Mutating an antibody Fv against a DUF6504 domain

The site on this DUF6504 domain-containing protein from Nocardiopsaceae posed a mixed chemical problem. Its strands presented aromatic rings among acidic and basic side chains, along with exposed backbone groups, so an antibody had to cover nonpolar surface while finding partners for the polar atoms it buried.

Target sequence: MYGAPVTVRAHEGRPERFVWEGRAYTVHRIFDQWASVRSDHAPVRGGTVPKRWFWRVEAGAEGDRGVYELTHDLPSGQWTLVKV

Starting Fv: VH: QVQLVQSGAEVKKPGASVKVSCKASGYTFTNYNIHWVRQAPGQGLEWMGTILVTYGLTNYAQKFQGRVSMTRDTSTSTVYMELSSLRYEDTAVYYCARNDRERRRRRSTRSAGSLDYWGQGTLVTVSS VL: QSVLTQPASVSGSPGQSITISCTGTSSDVDYLEFVSWYQQHPGKAPKLMIYEASKRPSGVSSRFSGSKSGNTASLTISGLQAEDEADYYCFSSVDITNKVFGGGTKLTVL

Computed backbone of the complex, before any changes:
Amino acid sequence: MYGAPVTVRAHEGRPERFVWEGRAYTVHRIFDQWASVRSDHAPVRGGTVPKRWFWRVEAGAEGDRGVYELTHDLPSGQWTLVKV
Amino acid sequence: QVQLVQSGAEVKKPGASVKVSCKASGYTFTNYNIHWVRQAPGQGLEWMGTILVTYGLTNYAQKFQGRVSMTRDTSTSTVYMELSSLRYEDTAVYYCARNDRERRRRRSTRSAGSLDYWGQGTLVTVSS
Amino acid sequence: QSVLTQPASVSGSPGQSITISCTGTSSDVDYLEFVSWYQQHPGKAPKLMIYEASKRPSGVSSRFSGSKSGNTASLTISGLQAEDEADYYCFSSVDITNKVFGGGTKLTVL
């Protein structure tokens, strides 16, 4: 797994809030979104490949703000975080 | 060799629509997002929107919301940009450009936020 | 509207170094970490010169370099040559529906 595990609240798939290291972060804006195929997963029969979403966001907790990359692994439902 | 080849110049009347194509080759088409950027004569570059080619999702600049439609055809590796209700100020060269992707070791494929390959441009002239 | 401000023009003589600035006007987080720079000769498509503020694509001369400090990104061209005469644009994302080019800088080589 790449990045730290996080709990994310999303609306229609878009991250809105996350909890990281005991602090609640609000996503203030989304800079970019993209997708990739996970190389460590076997393809689903019929040629469909599991998908992963990437998000680059501005988020803050208690007045602080920073740039974060959130990854949503759709097969597992897990979210991970990297601070940029 | 990465290439983006666009359809030819168009002359349109006000109120009409135009659909510009951009055929990609030399790379895995569905791995990269495509942006559309225009440039009016003598003016700077203006971002219009992005299509996330993998799934066909789009994000449009607010200025063009409601008038622009971006689509793709994965069987022909082609993206399309359609601009409707044309005005004289829509006269411009329209470019497609590929969103670069930083390729890291086997774990990281992230957007670099840059436009690494551009089509040759398509002049759209709106005149009566 | 554009949130990236560039000088309208800069000039230099062959062999000199010049710097083109690109300044954000927002109180936002420094998103210029992903700024990119484009060169455009008349009648041609733009060409990527610098990405992620300071990285140079393969095939771009080492005379081109990029940096950032605070809300300002900079493109520096050393050993200025006649073929460097072009328009230069910075580009960055304000958000997913608002990506912005600077107004452009015309570089003249005297």

Residues were numbered sequentially along each chain, without an antibody numbering scheme. All structures and effects on binding were computed, and none was measured. Each mutant was made from and compared with the baseline, the best design up to that point.

Heavy Arg101Asn, in CDR-H3, left predicted binding about the same. The arginine had only grazed target Ala35, whereas the asparagine lay against target Trp34, and light Phe34 picked up target Val67. The long cationic side chain therefore seemed dispensable, but the new contacts brought no clear benefit, and the starting design remained the baseline.

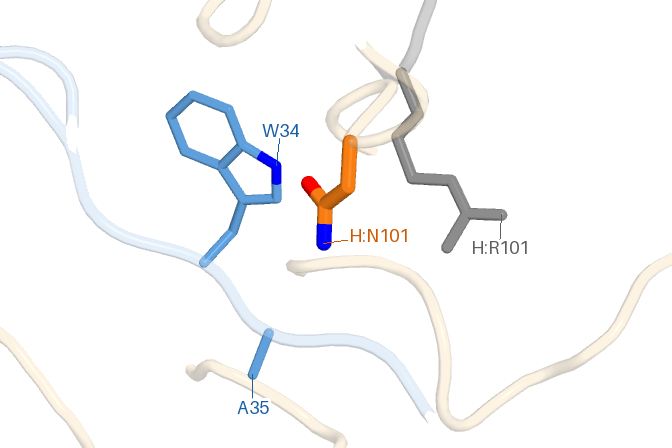
Heavy Arg101Asn beside target Trp34 and Ala35, with the old side chain gray, the new one orange and target residues blue, as in the other close-ups. In every panel, a dashed line is a polar contact in that particular model; only those that persist from model to model count as bonds in the text.

Light Asp95Glu, in CDR-L3, was expected to make little difference and was not kept. Either acid rested against target Arg29. The Fv shifted, gaining hydrogen bonds from CDR-H2 to target Arg14 and Gln33 while losing those from CDR-H3 to Trp34 and Arg56, changes that may have cancelled out.

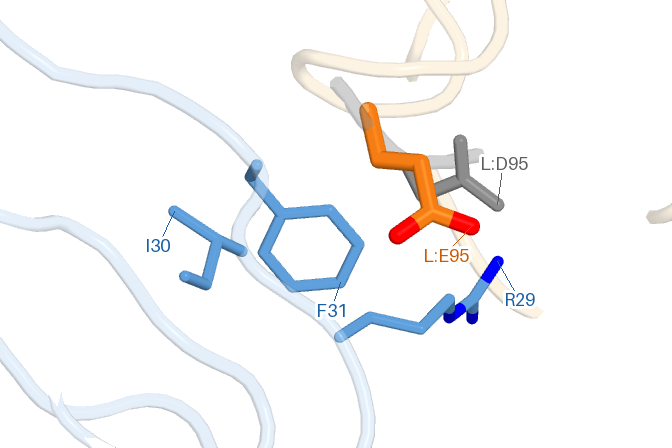
Light Asp95Glu with target Arg29, Ile30 and Phe31.

Heavy Ser111Gly, in CDR-H3, gave a predicted gain and became the baseline. The serine had touched target Trp34 and made a backbone hydrogen bond to Arg56; the glycine had no lasting contact. In the altered pose, heavy Ala112 took over against Trp34 and light Tyr31 hydrogen-bonded to target Glu58, although heavy Thr109 lost its bond to Trp34. Glycine allows backbone angles that other residues disfavor, so it may have let the loop settle more comfortably.

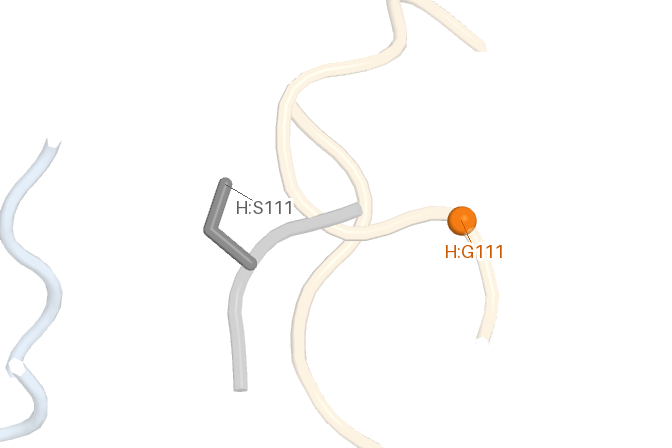
Heavy Ser111Gly, with the old binder laid onto the new pose and no target residue close enough to draw.

With heavy Asn31Phe, in CDR-H1, the modelled interface neither improved nor deteriorated. The asparagine had contacted target Ser36 and hydrogen-bonded to the Val37 backbone, while the ring leaned on Val37 and Ser39. Heavy Thr109 gained contacts with target Trp34 and Arg56, and light Tyr31 let go of Glu58. Surface contact apparently made up for the lost polar bonds, and the baseline stood.

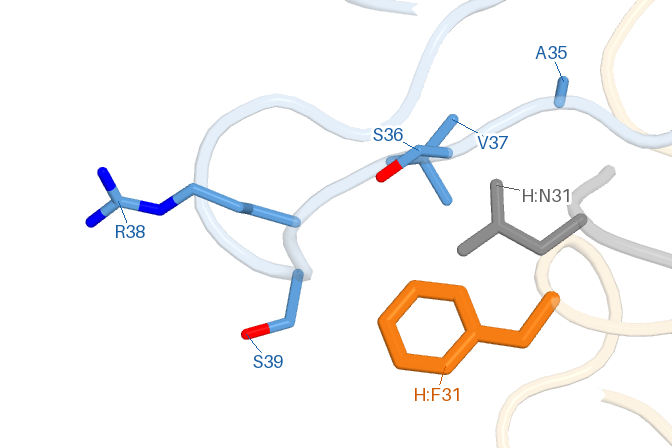
Heavy Asn31Phe along target Ala35 through Ser39.

The mutant combining heavy Arg105Tyr in CDR-H3 with light Phe34Ile in CDR-L1 was expected to be a weaker binder and was dropped. Arg105 had made a backbone hydrogen bond to target Tyr2, which the tyrosine did not sustain. Light Phe34 had covered target Arg56 and Val84, but the isoleucine touched Phe31 instead. The pose moved, and light Tyr31 lost Glu58. This mutant alone could not show which mutation was responsible.

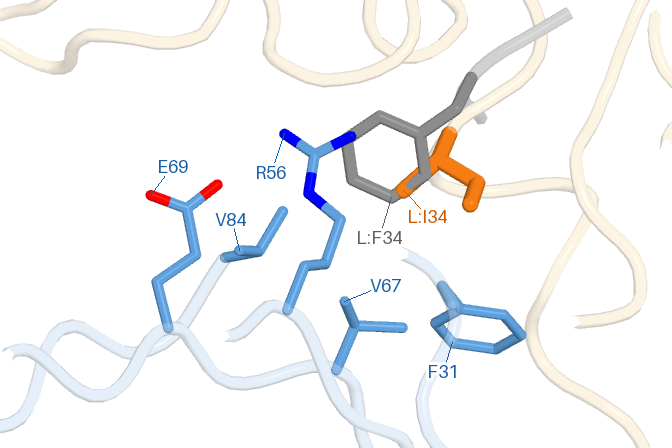
Light Phe34Ile among target Phe31, Arg56, Val67, Glu69 and Val84.

Heavy Arg105Tyr by itself was predicted to be neutral, leaving the baseline unchanged. The bond to target Tyr2 disappeared again, as did the contacts of light Tyr31 with Glu58 and, here, Val67. That pointed to light Phe34Ile, alone or in combination, as the source of the preceding loss. A flat ring plausibly suited the face of target Arg56 better than a branched side chain did.

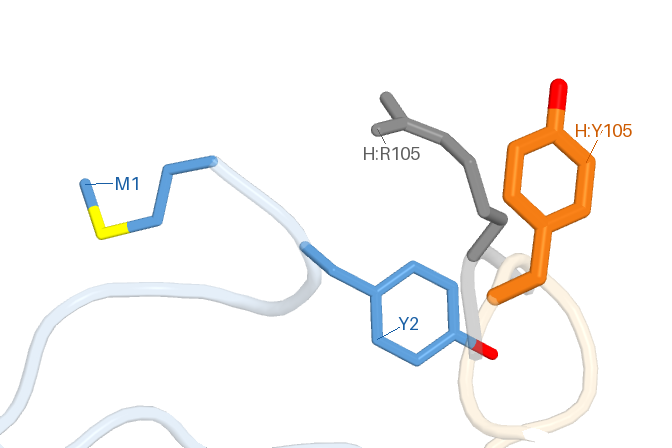
Heavy Arg105Tyr near target Met1 and Tyr2.

Heavy Asn33Leu in CDR-H1 together with heavy Ala112Ile in CDR-H3 was predicted to weaken binding, and neither was retained. The leucine touched target Gln33, Trp34 and Trp53 but could not replace the asparagine's hydrogen bond to the Gln33 backbone. The isoleucine stayed on Trp34 without the alanine's backbone bond to Arg56. As the Fv shifted, CDR-H2 gained contacts and light Tyr31 left target Phe31 and Glu58. The added hydrophobic bulk seemed a poor trade for those bonds, though the two effects were not separated.

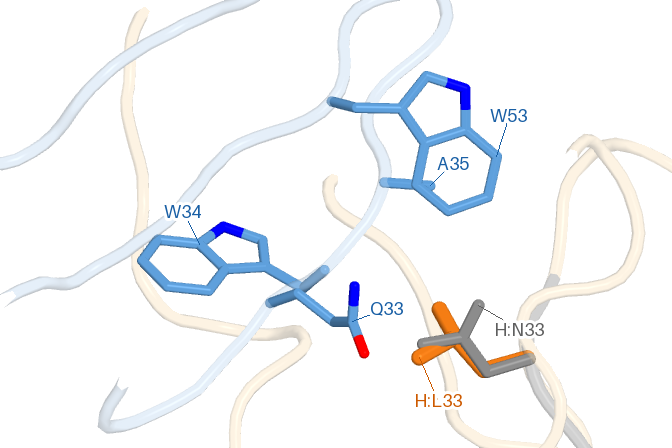
Heavy Asn33Leu with target Gln33, Trp34, Ala35 and Trp53, the old binder laid onto the new pose.

Heavy Asn59Met in CDR-H2 plus heavy Arg104Pro in CDR-H3 produced a large predicted loss and was discarded. Asn59 had only brushed target Arg14 and Gln33, and Arg104 had scarcely reached Tyr2. The mutant could not be placed reliably on the target, which such faint contacts did not explain. Proline might have distorted the loop, but the methionine could not be ruled out.

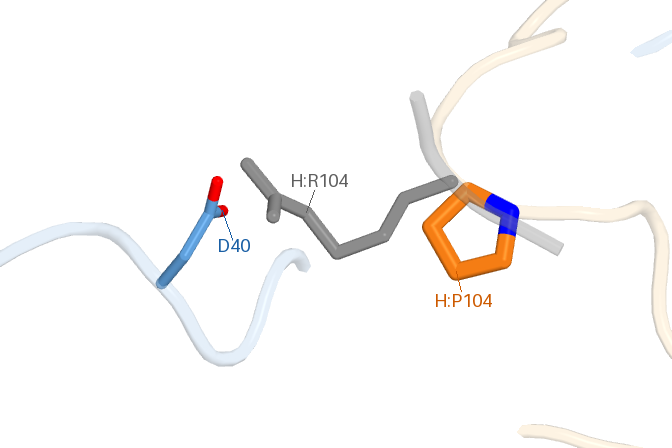
Heavy Arg104Pro near target Asp40, with the mutant laid onto the earlier pose.

Heavy Tyr55Phe, in CDR-H2, was expected to help and was carried forward as the baseline. The ring kept its place against target Lys51 and Trp53 and also reached Ala35. Heavy Asn59 gained a hydrogen bond to target Gln33, while light Tyr31 lost Glu58. The tyrosine had shown no hydrogen bond to the target, so removing its hydroxyl probably eased burial on this largely nonpolar patch.

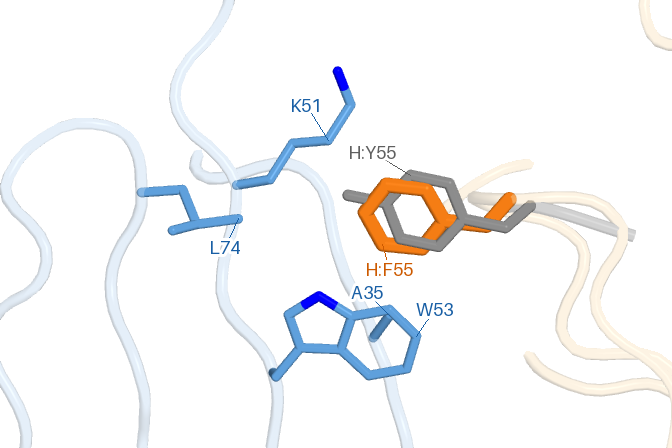
Heavy Tyr55Phe with target Ala35, Lys51, Trp53 and Leu74.

The modelled interface deteriorated with heavy Asn59Glu, in CDR-H2, so the asparagine stayed. Both side chains hydrogen-bonded to target Gln33, and heavy Asn33 added a contact with Trp34, leaving no obvious explanation in the contacts. The glutamate formed no salt bridge with nearby target Arg14, so its charge may have been costly to shield from water.

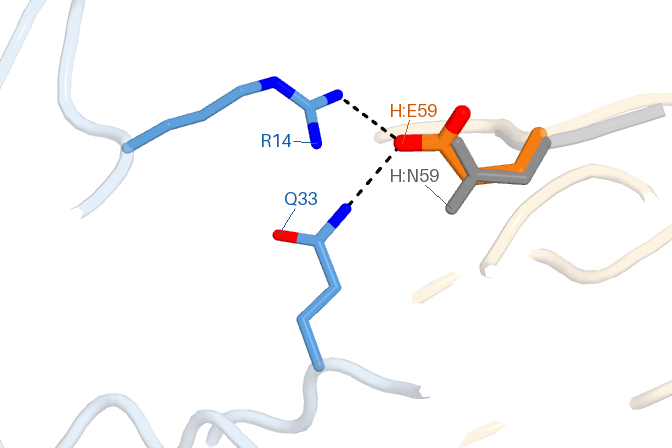
Heavy Asn59Glu beside target Arg14 and Gln33.

Light Val29Trp in CDR-L1 paired with light Ser93Lys in CDR-L3 was expected to be a much weaker binder and was set aside. Val29 had no persistent contact in the baseline, while Ser93 hydrogen-bonded to the backbone of target Phe31. No trustworthy binding arrangement emerged for the mutant. Both replacements were considerably larger, and either could have crowded the interface.

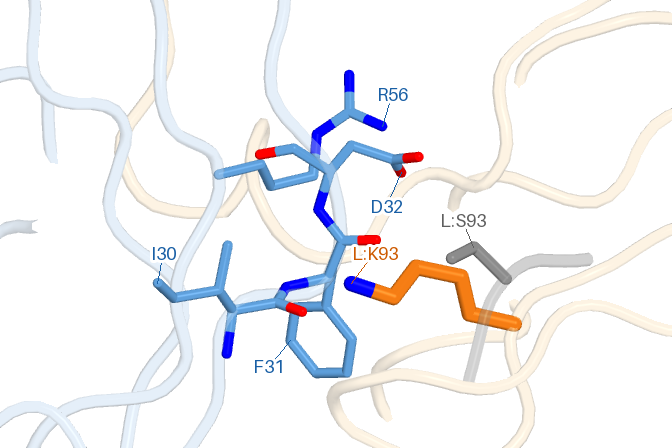
Light Ser93Lys with target Ile30, Phe31, Asp32 and Arg56, the mutant laid onto the earlier pose.

Light Ser93Phe alone was predicted to weaken binding sharply and was also rejected. The ring met target Asp32 and gave up the hydrogen bond to the Phe31 backbone. The effects spread to the heavy chain: Phe55 gained target Val37, but Asn31 lost its bond to that residue, Leu52 left Trp53 and Ala112 left Trp34. Consistent with the lysine mutant, this position appeared to need a small hydrogen-bonding side chain.

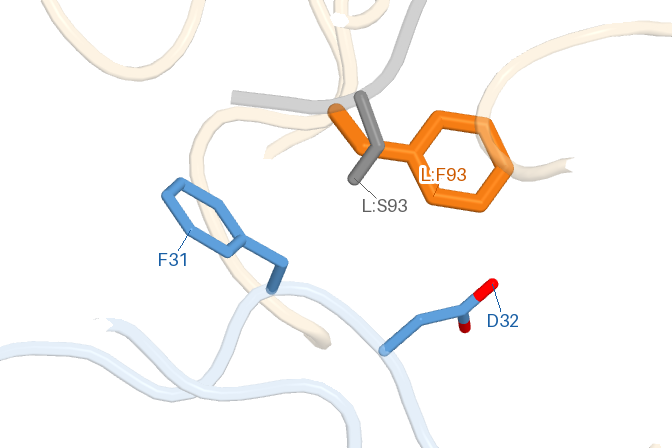
Light Ser93Phe next to target Phe31 and Asp32.

Heavy Arg107Pro with heavy Gly113Ala, both in CDR-H3, was expected to hurt badly, and the baseline was kept. Proline preserved the contact with target Tyr2 and removed a positive charge from near Arg52, which should have been favorable. However, the alanine lost the glycine's slight contact with target Trp34 and Arg56, heavy Ala112 came off Trp34, and light Tyr31 came off Phe31. Both mutations restricted the backbone, so either might have prevented the loop from fitting.

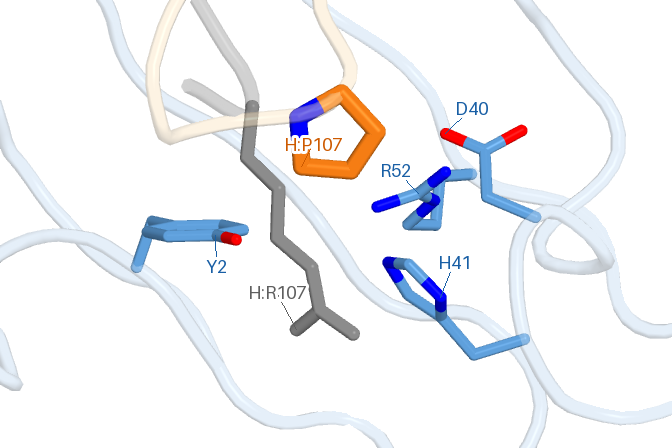
Heavy Arg107Pro with target Tyr2, Asp40, His41 and Arg52.

Heavy Arg104Ser in CDR-H3 and light Asp28Gly in CDR-L1 together brought no clear predicted change and were not adopted. Neither residue at heavy 104 held a contact. The glycine removed a negative charge from near target Glu58 and made a backbone hydrogen bond to Arg29, while heavy Leu52 lost Trp53. Any benefit from relieving repulsion was apparently small or offset.

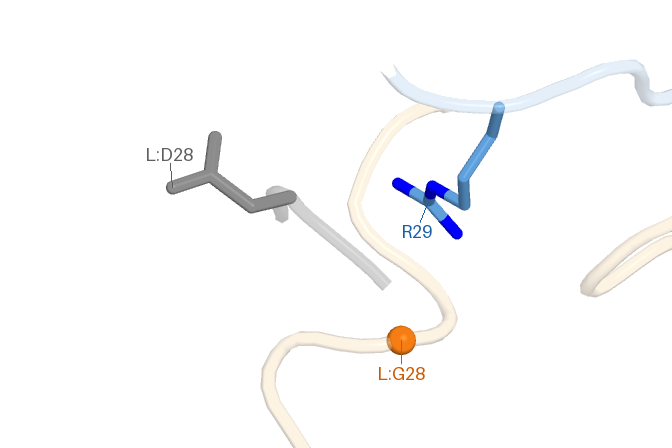
Light Asp28Gly near target Arg29, with the old binder laid onto the new pose.

Heavy Leu52Ile with heavy Thr54Leu, both in CDR-H2, was predicted to strengthen binding and became the baseline. The isoleucine kept target Gln33 and Trp53 but released Trp34, which heavy Asn33 now touched. Leu54 gave up the threonine's hydrogen bond to the target Ala35 backbone, yet extended its coverage from Ala35 and Ser36 to Val37 and Lys51. Heavy Leu57 lost Trp53. Broader nonpolar contact may have outweighed the lost bond, though neither mutation was tested alone.

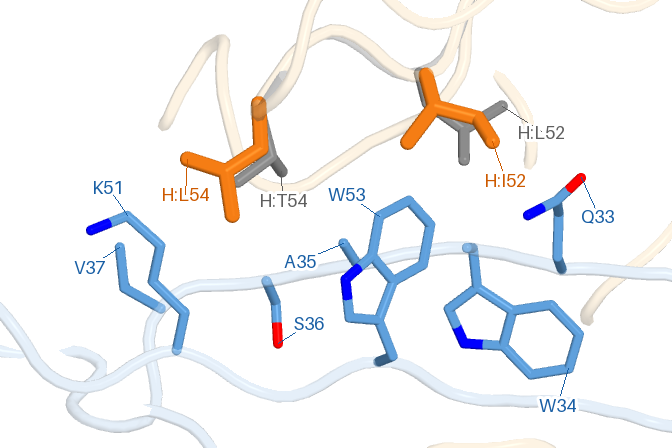
Heavy Thr54Leu and Leu52Ile with target Gln33 through Val37, Lys51 and Trp53.

This mutant was the best design overall, carrying heavy Leu52Ile, Thr54Leu, Tyr55Phe and Ser111Gly on an unchanged light chain. Its interface was modelled with confidence, and it was expected to be a much stronger binder than the starting Fv.

Final Fv: VH: QVQLVQSGAEVKKPGASVKVSCKASGYTFTNYNIHWVRQAPGQGLEWMGTIIVLFGLTNYAQKFQGRVSMTRDTSTSTVYMELSSLRYEDTAVYYCARNDRERRRRRSTRGAGSLDYWGQGTLVTVSS VL: QSVLTQPASVSGSPGQSITISCTGTSSDVDYLEFVSWYQQHPGKAPKLMIYEASKRPSGVSSRFSGSKSGNTASLTISGLQAEDEADYYCFSSVDITNKVFGGGTKLTVL

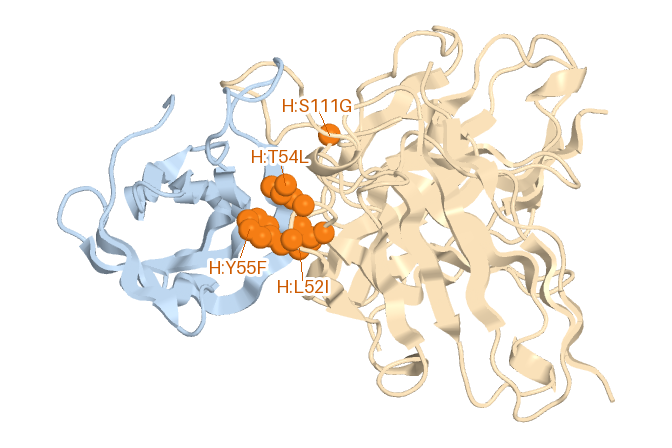
The whole final complex, with the target pale blue, the binder pale orange and side chains that differ from the start as orange spheres.

The predictions favored nonpolar side chains in CDR-H2, with heavy Ile52, Leu54 and Phe55 covering the patch around target Ala35, Val37, Lys51 and Trp53. They also favored a flexible CDR-H3, with glycine at heavy 111 and Thr109 and the small Ala112 meeting target Trp34 and Arg56. An aromatic ring at light 34 appeared to suit Arg56.

Along the target strand from Arg29 to Gln33, the preferred design relied on polar contacts. Light Ser93, Val94, Ile96 and Lys99 made hydrogen bonds there, Lys99 paired with target Asp32, and heavy Asn33 and Asn59 bonded to Gln33. The predictions argued against bulk at light 93 and an acid at heavy 59 and, less certainly because the mutations came in pairs, against stiffening CDR-H3 or placing large hydrophobic residues at heavy 33 and 112.